The target is the phage XkdN-like tail assembly chaperone (TAC) from Paenibacillus aquistagni.

Target sequence: MNRDPRLTLADLVAKKLQKQEKKRKTKDYFVPSLEGNVLIEQPEEAIVLKSMDMMGDGNLTSIVAAYDYLIYNSIAVFRDPELHKEYEIIDPIDIVSALLELNERFQIGEAITKMSGIEDLGNDVKN

Starting nanobody, numbered sequentially along the chain: DVQLQASGGGSVQAGGSLRLSCVASQNISGIILVGWYRQVPGSQRERVALIFGASIKYAGSVEGRFTISRDNAKNSIYLQMNNLKPEDSAVYYCRARDSESYWGQGTQVTVSS

Structure prediction before any mutation:
Amino acid sequence: MNRDPRLTLADLVAKKLQKQEKKRKTKDYFVPSLEGNVLIEQPEEAIVLKSMDMMGDGNLTSIVAAYDYLIYNSIAVFRDPELHKEYEIIDPIDIVSALLELNERFQIGEAITKMSGIEDLGNDVKN
Amino acid sequence: DVQLQASGGGSVQAGGSLRLSCVASQNISGIILVGWYRQVPGSQRERVALIFGASIKYAGSVEGRFTISRDNAKNSIYLQMNNLKPEDSAVYYCRARDSESYWGQGTQVTVSS
Repeated sequence: MNRDPRLTLADLVAKKLQKQEKKRKTKDYFVPSLEGNVLIEQPEEAIVLKSMDMMGDGNLTSIVAAYDYLIYNSIAVFRDPELHKEYEIIDPIDIVSALLELNERFQIGEAITKMSGIEDLGNDVKN
Repeated sequence: DVQLQASGGGSVQAGGSLRLSCVASQNISGIILVGWYRQVPGSQRERVALIFGASIKYAGSVEGRFTISRDNAKNSIYLQMNNLKPEDSAVYYCRARDSESYWGQGTQVTVSS
């Protein structure tokens, strides 16, 4: 099983990881209730798919829960342990409702969905 | 990639004051979480002060004595330390957090009784 000596499996993995990190989409997003910008990072496909499963019945409670899940997994500062301590967060997902108003949760959740290139099923159901 | 340069440490008598400065290599005005931490050898790094958007928080042991601030035009984060005590002696590190944490190299503060 001889390959080109200049190219190893480790080399290929390193190049792929470097390319993925360089091409990962990010977006600065101003949050009025925080009076500051957060950095939104495009979530992994599995995160997006799980959020769509959570929206499955289309009711508002399910849609908001799915958006909270997307927000938590797309904004790294919301996962900061020191921030959870300051807001007395026990269940990590609760940081989202602790920091954001309902309209902001909707708006940011929709922005993350559009950033991922997948249409938001919640919008269709609400019609 | 953000690089942070901390300065302003030194030796001071108890009751004295120092002002720490932290200069970023690039614009940090969009970074919502910045802070100062400290560490004594053999101990875990502890939070001293942070700015999160409009909110400012302090460790209880420094509240009323230390003031964190930022100057976005100068890409700088500051820590004004007043009424210093020997237990404030540590290496002080500045931090900026977006997707990752960026840390300064540290500046030594030594308070003698």

Every structure and binding effect described here is a computational prediction rather than a measurement.

Does the nanobody improve with I32E and K57R? No, it is predicted to be far worse. Its I32, in CDR1, packs against target L34, G36, N37 and V77, while K57, in CDR2, rests on target E86. The variant has no reliable pose. Putting a charge on a largely nonpolar patch may be costly, but the two substitutions cannot be separated.

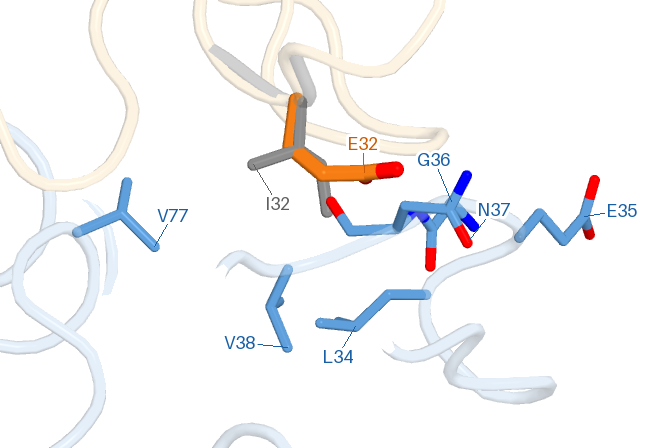
I32E overlaid on the earlier pose near target L34, G36, N37 and V77, with the old side chain gray, the new one orange and the target blue. Each close-up shows one of several predicted models, with close polar atoms joined by dashes; the text follows the consensus of the predictions, so the two can differ.

Is G53Y with K57G worth synthesizing, going by predicted affinity? No, it is expected to bind far worse. The binder's G53, in CDR2, only grazes target L34 and E35. Tyrosine adds considerable bulk there, while glycine at 57 removes the side chain that meets target E86. Either could explain why no convincing complex emerges.

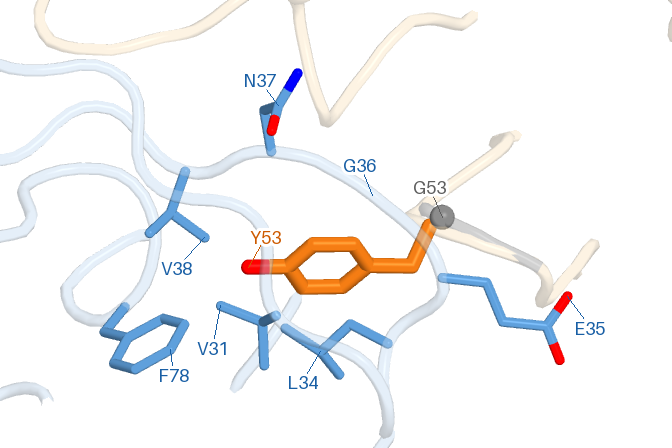
G53Y overlaid on the earlier pose near target L34, E35 and G36.

Is predicted binding enhanced by I32R, F52Y and S99H? No, it is greatly diminished. The binder's F52, in CDR2, sits among target L34, L83, Y87 and L99, and its S99, in CDR3, hydrogen bonds to target E41. This step adds polar groups at two greasy contacts and enlarges the serine, leaving no dependable pose and no single culprit.

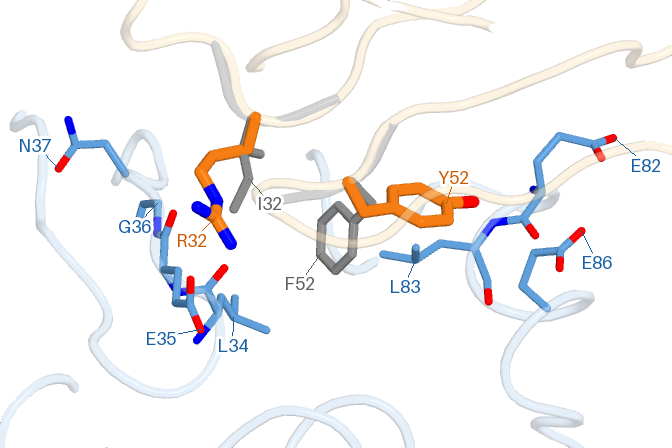
F52Y and I32R overlaid on the earlier pose near target L34, N37 and L83.

Is F52I alone an improvement? No, the prediction is a large step backward, with no trustworthy pose. Isoleucine is still hydrophobic, but it probably cannot span target L34, L83, Y87 and L99 as the flat phenyl ring does.

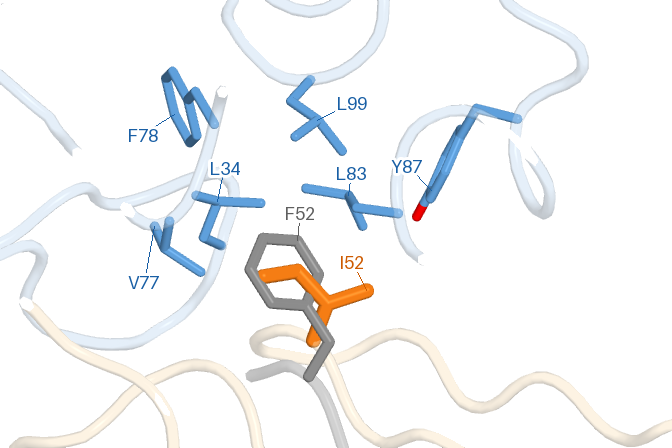
F52I among target L34, L83, Y87 and L99.

Would F52Y, G53W and R95L be worth making together? No, the variant is predicted to bind far more weakly. Besides adding a hydroxyl at 52 and bulk at 53, this removes the salt bridge from R95, in the binder's CDR3, to target D80. Any of these could account for the loss of a credible pose.

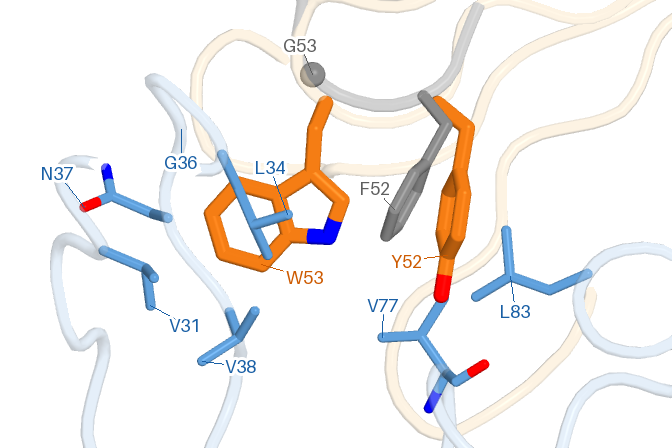
F52Y and G53W overlaid on the earlier pose near target L34, G36 and L83.

Is G53V by itself expected to strengthen binding? No, predicted binding falls sharply, and the pose becomes uncertain. Glycine's faint contact with target L34 and E35 does not explain this. Perhaps the loops, as arranged in this design, cannot accommodate a branched side chain.

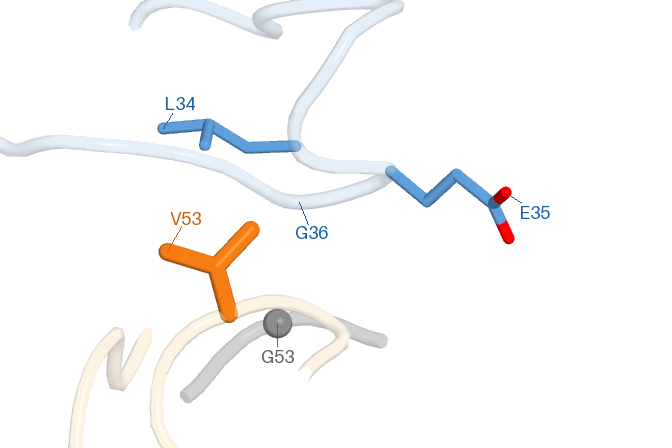
G53V overlaid on the earlier pose beside target L34, E35 and G36.

Does R97F improve on the starting design? Yes, it is a large predicted improvement and is carried forward. In CDR3, R97 hydrogen bonds to the backbone of target A76 and forms a salt bridge with D80. Phenylalanine gives up both and packs against A76, V77 and D80. The binder's R95 also gains contact with target E82, while its L33 leaves D80. Covering this nonpolar spot on a target helix seems to be worth more than arginine's polar bonds.

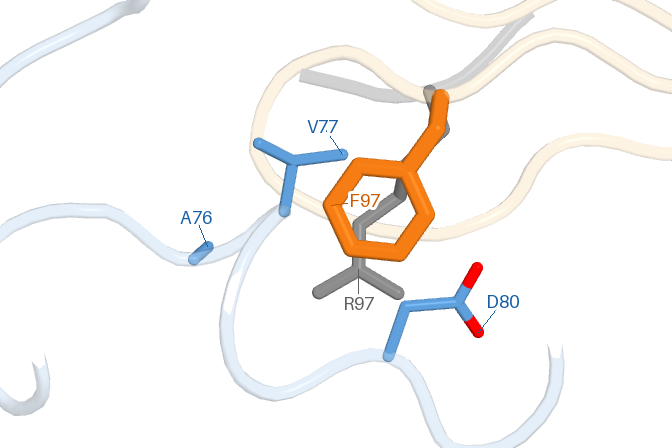
R97F against target A76, V77 and D80.

Is a variant with A54V, F97L and S99D worth synthesizing? No, it is expected to bind far worse than the best design so far. Valine at 54 keeps alanine's backbone hydrogen bond to target L34 and its contact with E35. Leucine at 97, however, no longer reaches target A76, and aspartate at 99 touches target L39 but brings a negative charge close to E41. The binder's R95 also loses target E82. Reduced packing and charge repulsion are both plausible causes.

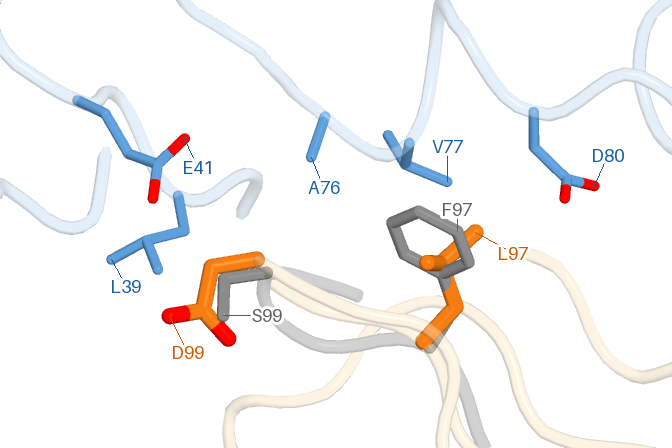
F97L and S99D near target L39, E41, A76, V77 and D80.

Is modelled binding enhanced by I32E alone? No, it is greatly diminished, with no reliable pose. In this design, glutamate apparently cannot make up for isoleucine's packing against target L34, G36, N37 and V77.

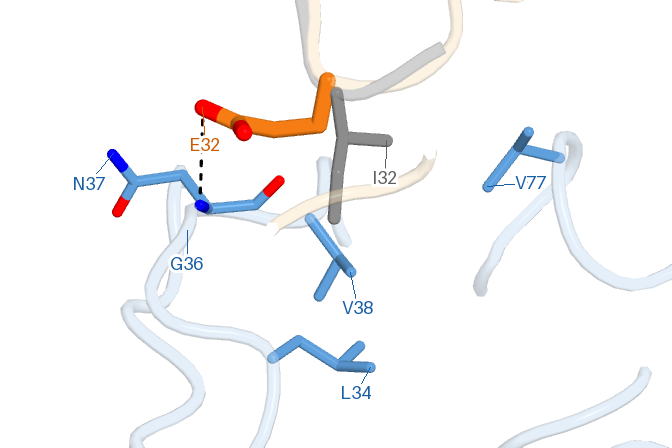
I32E near target L34, G36, N37 and V77.

Is F52V an improvement? No, it is another large predicted setback, again without a dependable pose. Valine is smaller than isoleucine and presumably leaves even more of the space among target L34, L83, Y87 and L99 unfilled.

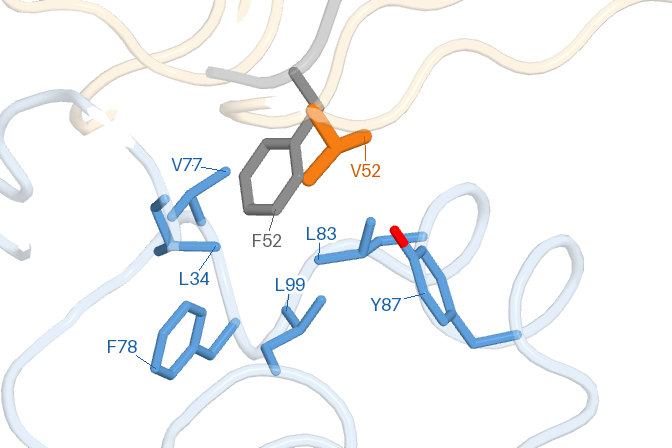
F52V among target L34, L83, Y87 and L99.

Are I32K and K57N worth making? No, the variant is predicted to bind far worse, and no convincing complex is found. Lysine puts a charge where isoleucine packs near target L34 and V77, and asparagine shortens a side chain that now lies against target E86 and Y87. Either could be responsible.

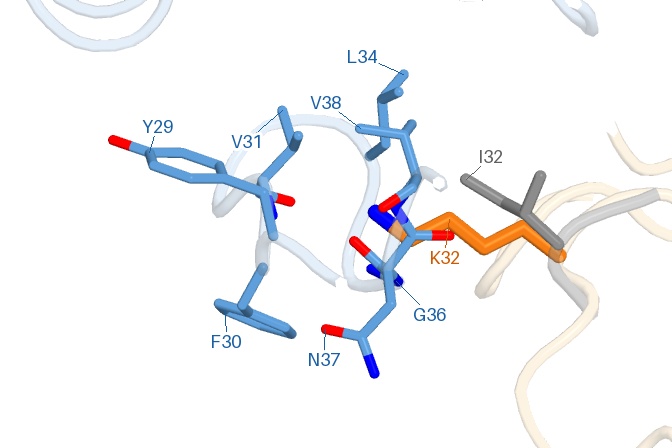
I32K overlaid on the earlier pose near target L34, G36, N37 and V38.

Do G30N and K57R enhance predicted binding? Yes, they do, and both are kept. In CDR1, G30 only brushes target N37, whereas asparagine hydrogen bonds to both D28 and N37. Arginine at 57 retains lysine's packing on target E86 and Y87 and adds a salt bridge to E86 and a hydrogen bond to its backbone. Both supply polar partners for polar groups, so the credit cannot be assigned to either.

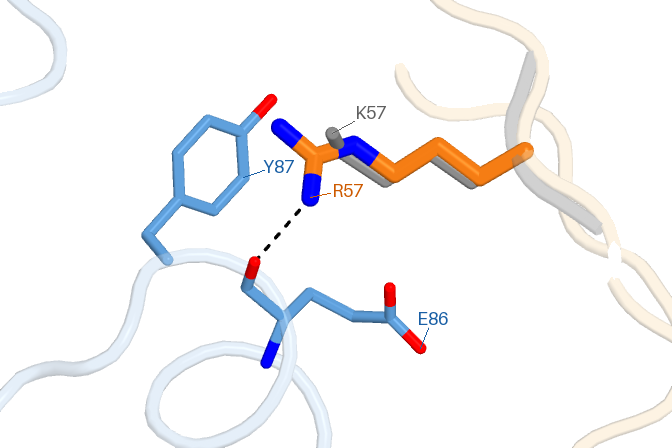
K57R beside target E86 and Y87.

Is the combination of I32E, G53V and D98R an improvement over the best design so far? Yes, it is a predicted improvement, and all three are carried forward. Binder position 32 shifts away from target L34, G36 and N37, with glutamate packing on V38, L39 and V77 and hydrogen bonding to the L39 backbone. Valine at 53 now covers target L34 and G36. In CDR3, D98 hardly meets the target, but arginine forms a salt bridge with D28 and packs on L39.

The rest of the binder adjusts too. Its L33 gains target L83, F52 gains V77 and S99 hydrogen bonds to E41, while the hydrogen bonds from N30 to target N37 and from A54 to target L34 disappear. I32E and G53V each fared far worse alone in earlier designs. Valine may fill the space that position 32 vacates, though R98 or the previously kept substitutions could also make the difference.

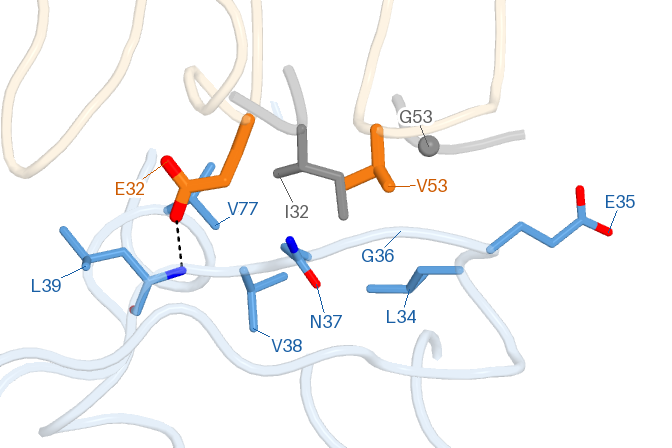
I32E and G53V near target L34, G36, V38, L39 and V77.

Is V53F with F97L worth synthesizing? No, its computed binding is far weaker. Phenylalanine at 53 extends valine's contacts to target N37 and V38, but leucine at 97 again loses A76. The binder's E32, L33 and R47 lose packing on target L39, L83 and E86, respectively. The larger ring may be displacing its neighbors, although F97L could contribute as well.

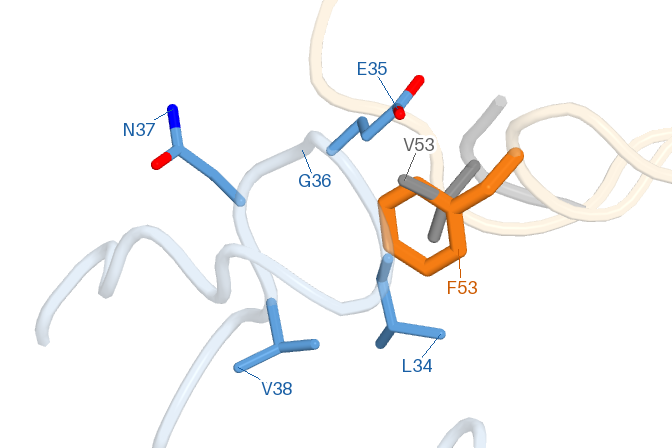
V53F beside target L34, G36, N37 and V38.

Is L33F expected to enhance binding? No, the prediction is far poorer and offers no trustworthy pose. The binder's L33, in CDR1, fits against target V77 and L83, where a rigid ring may simply be too large.

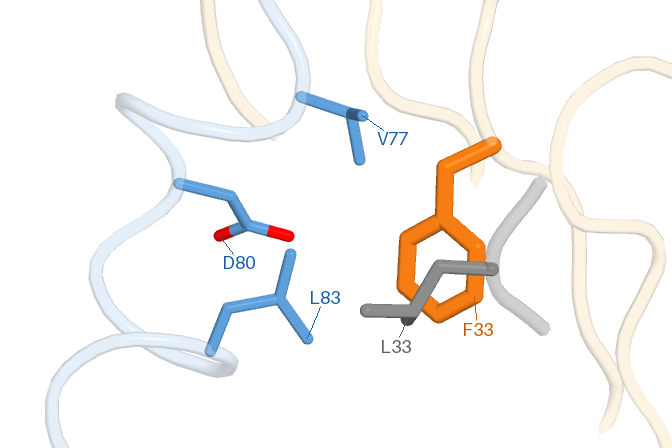
L33F near target V77, D80 and L83.

Do L33K and V53E improve the design? No, they are a large predicted step backward. Both replace nonpolar contacts with charges, at target V77 and L83 for position 33 and at L34 and G36 for position 53. The cost of burying either charge might explain the absence of a credible pose.

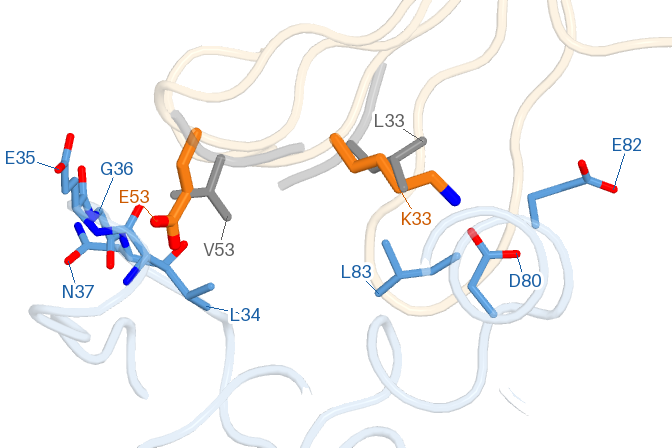
L33K and V53E overlaid on the earlier pose near target L34, G36 and L83.

Is the reversal R57K worth making? Probably not, as predicted binding looks about the same, so arginine stays. Lysine still packs on target E86 and Y87 but loses the salt bridge and backbone hydrogen bond to E86. Those bonds seem to add little here, perhaps because a long, positive side chain is enough.

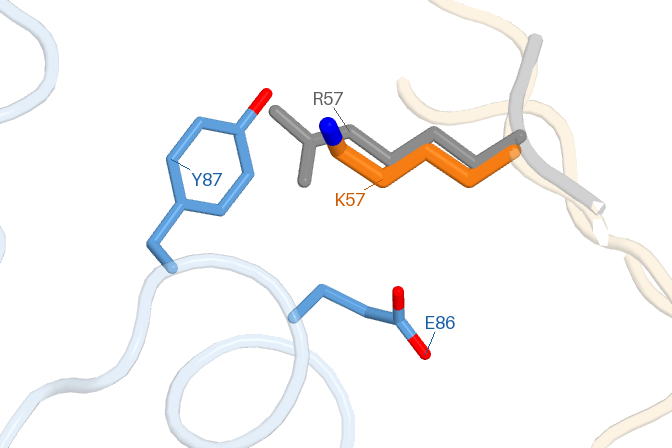
R57K beside target E86 and Y87.

Is predicted binding enhanced by E32W? No, it drops sharply. Tryptophan packs on target N37 and V38 but gives up glutamate's contacts with L39 and V77, including the backbone hydrogen bond. The binder's L33 picks up target D80, but its R98 loses both D28 and L39. The bulky ring seems to disrupt a set of interdependent contacts.

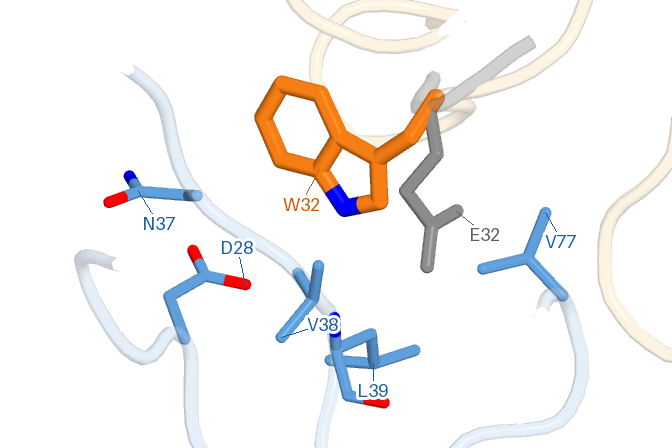
E32W near target D28, N37, V38, L39 and V77.

The best design overall carries G30N, I32E, G53V, K57R, R97F and D98R. It has a confidently modelled interface and is predicted to bind far better than the starting nanobody.

Final sequence: DVQLQASGGGSVQAGGSLRLSCVASQNISNIELVGWYRQVPGSQRERVALIFVASIRYAGSVEGRFTISRDNAKNSIYLQMNNLKPEDSAVYYCRAFRSESYWGQGTQVTVSS

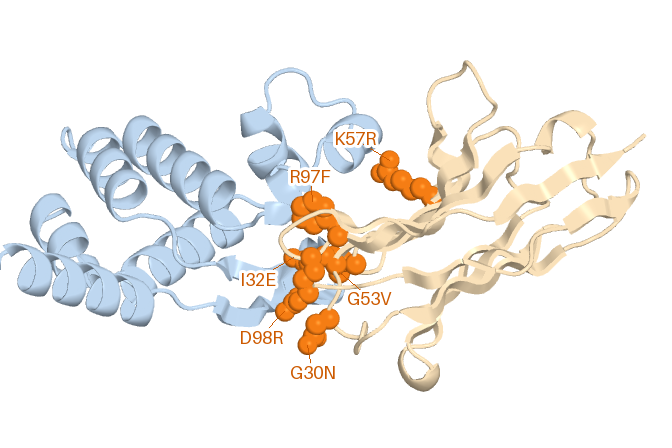
The final complex, with the target pale blue, the binder pale orange and the side chains that differ from the start as orange spheres.

The predictions favor a closely fitted hydrophobic center. That means phenylalanine at binder position 52 among target L34, V77, L83, Y87 and L99, another at 97 over A76 and V77, and leucine at 33 against V77 and L83. Glutamate at 32, bonded to the target L39 backbone, and valine at 53, on L34 and G36, are favored only in combination, alongside R98 and the earlier substitutions.

Around this center, the favored design meets the target's acidic residues with positive or polar side chains: binder R95 at D80, R98 at D28, S99 at E41, and framework R47 plus arginine or lysine at 57 at E86. The predictions argue against smaller aliphatic residues at 52 and bulky rings at 32 or 33. Less certainly, since these changes came with others, they also disfavor leucine at 97, aromatics at 53, charges at 33 or 53, and an acidic residue facing target E41.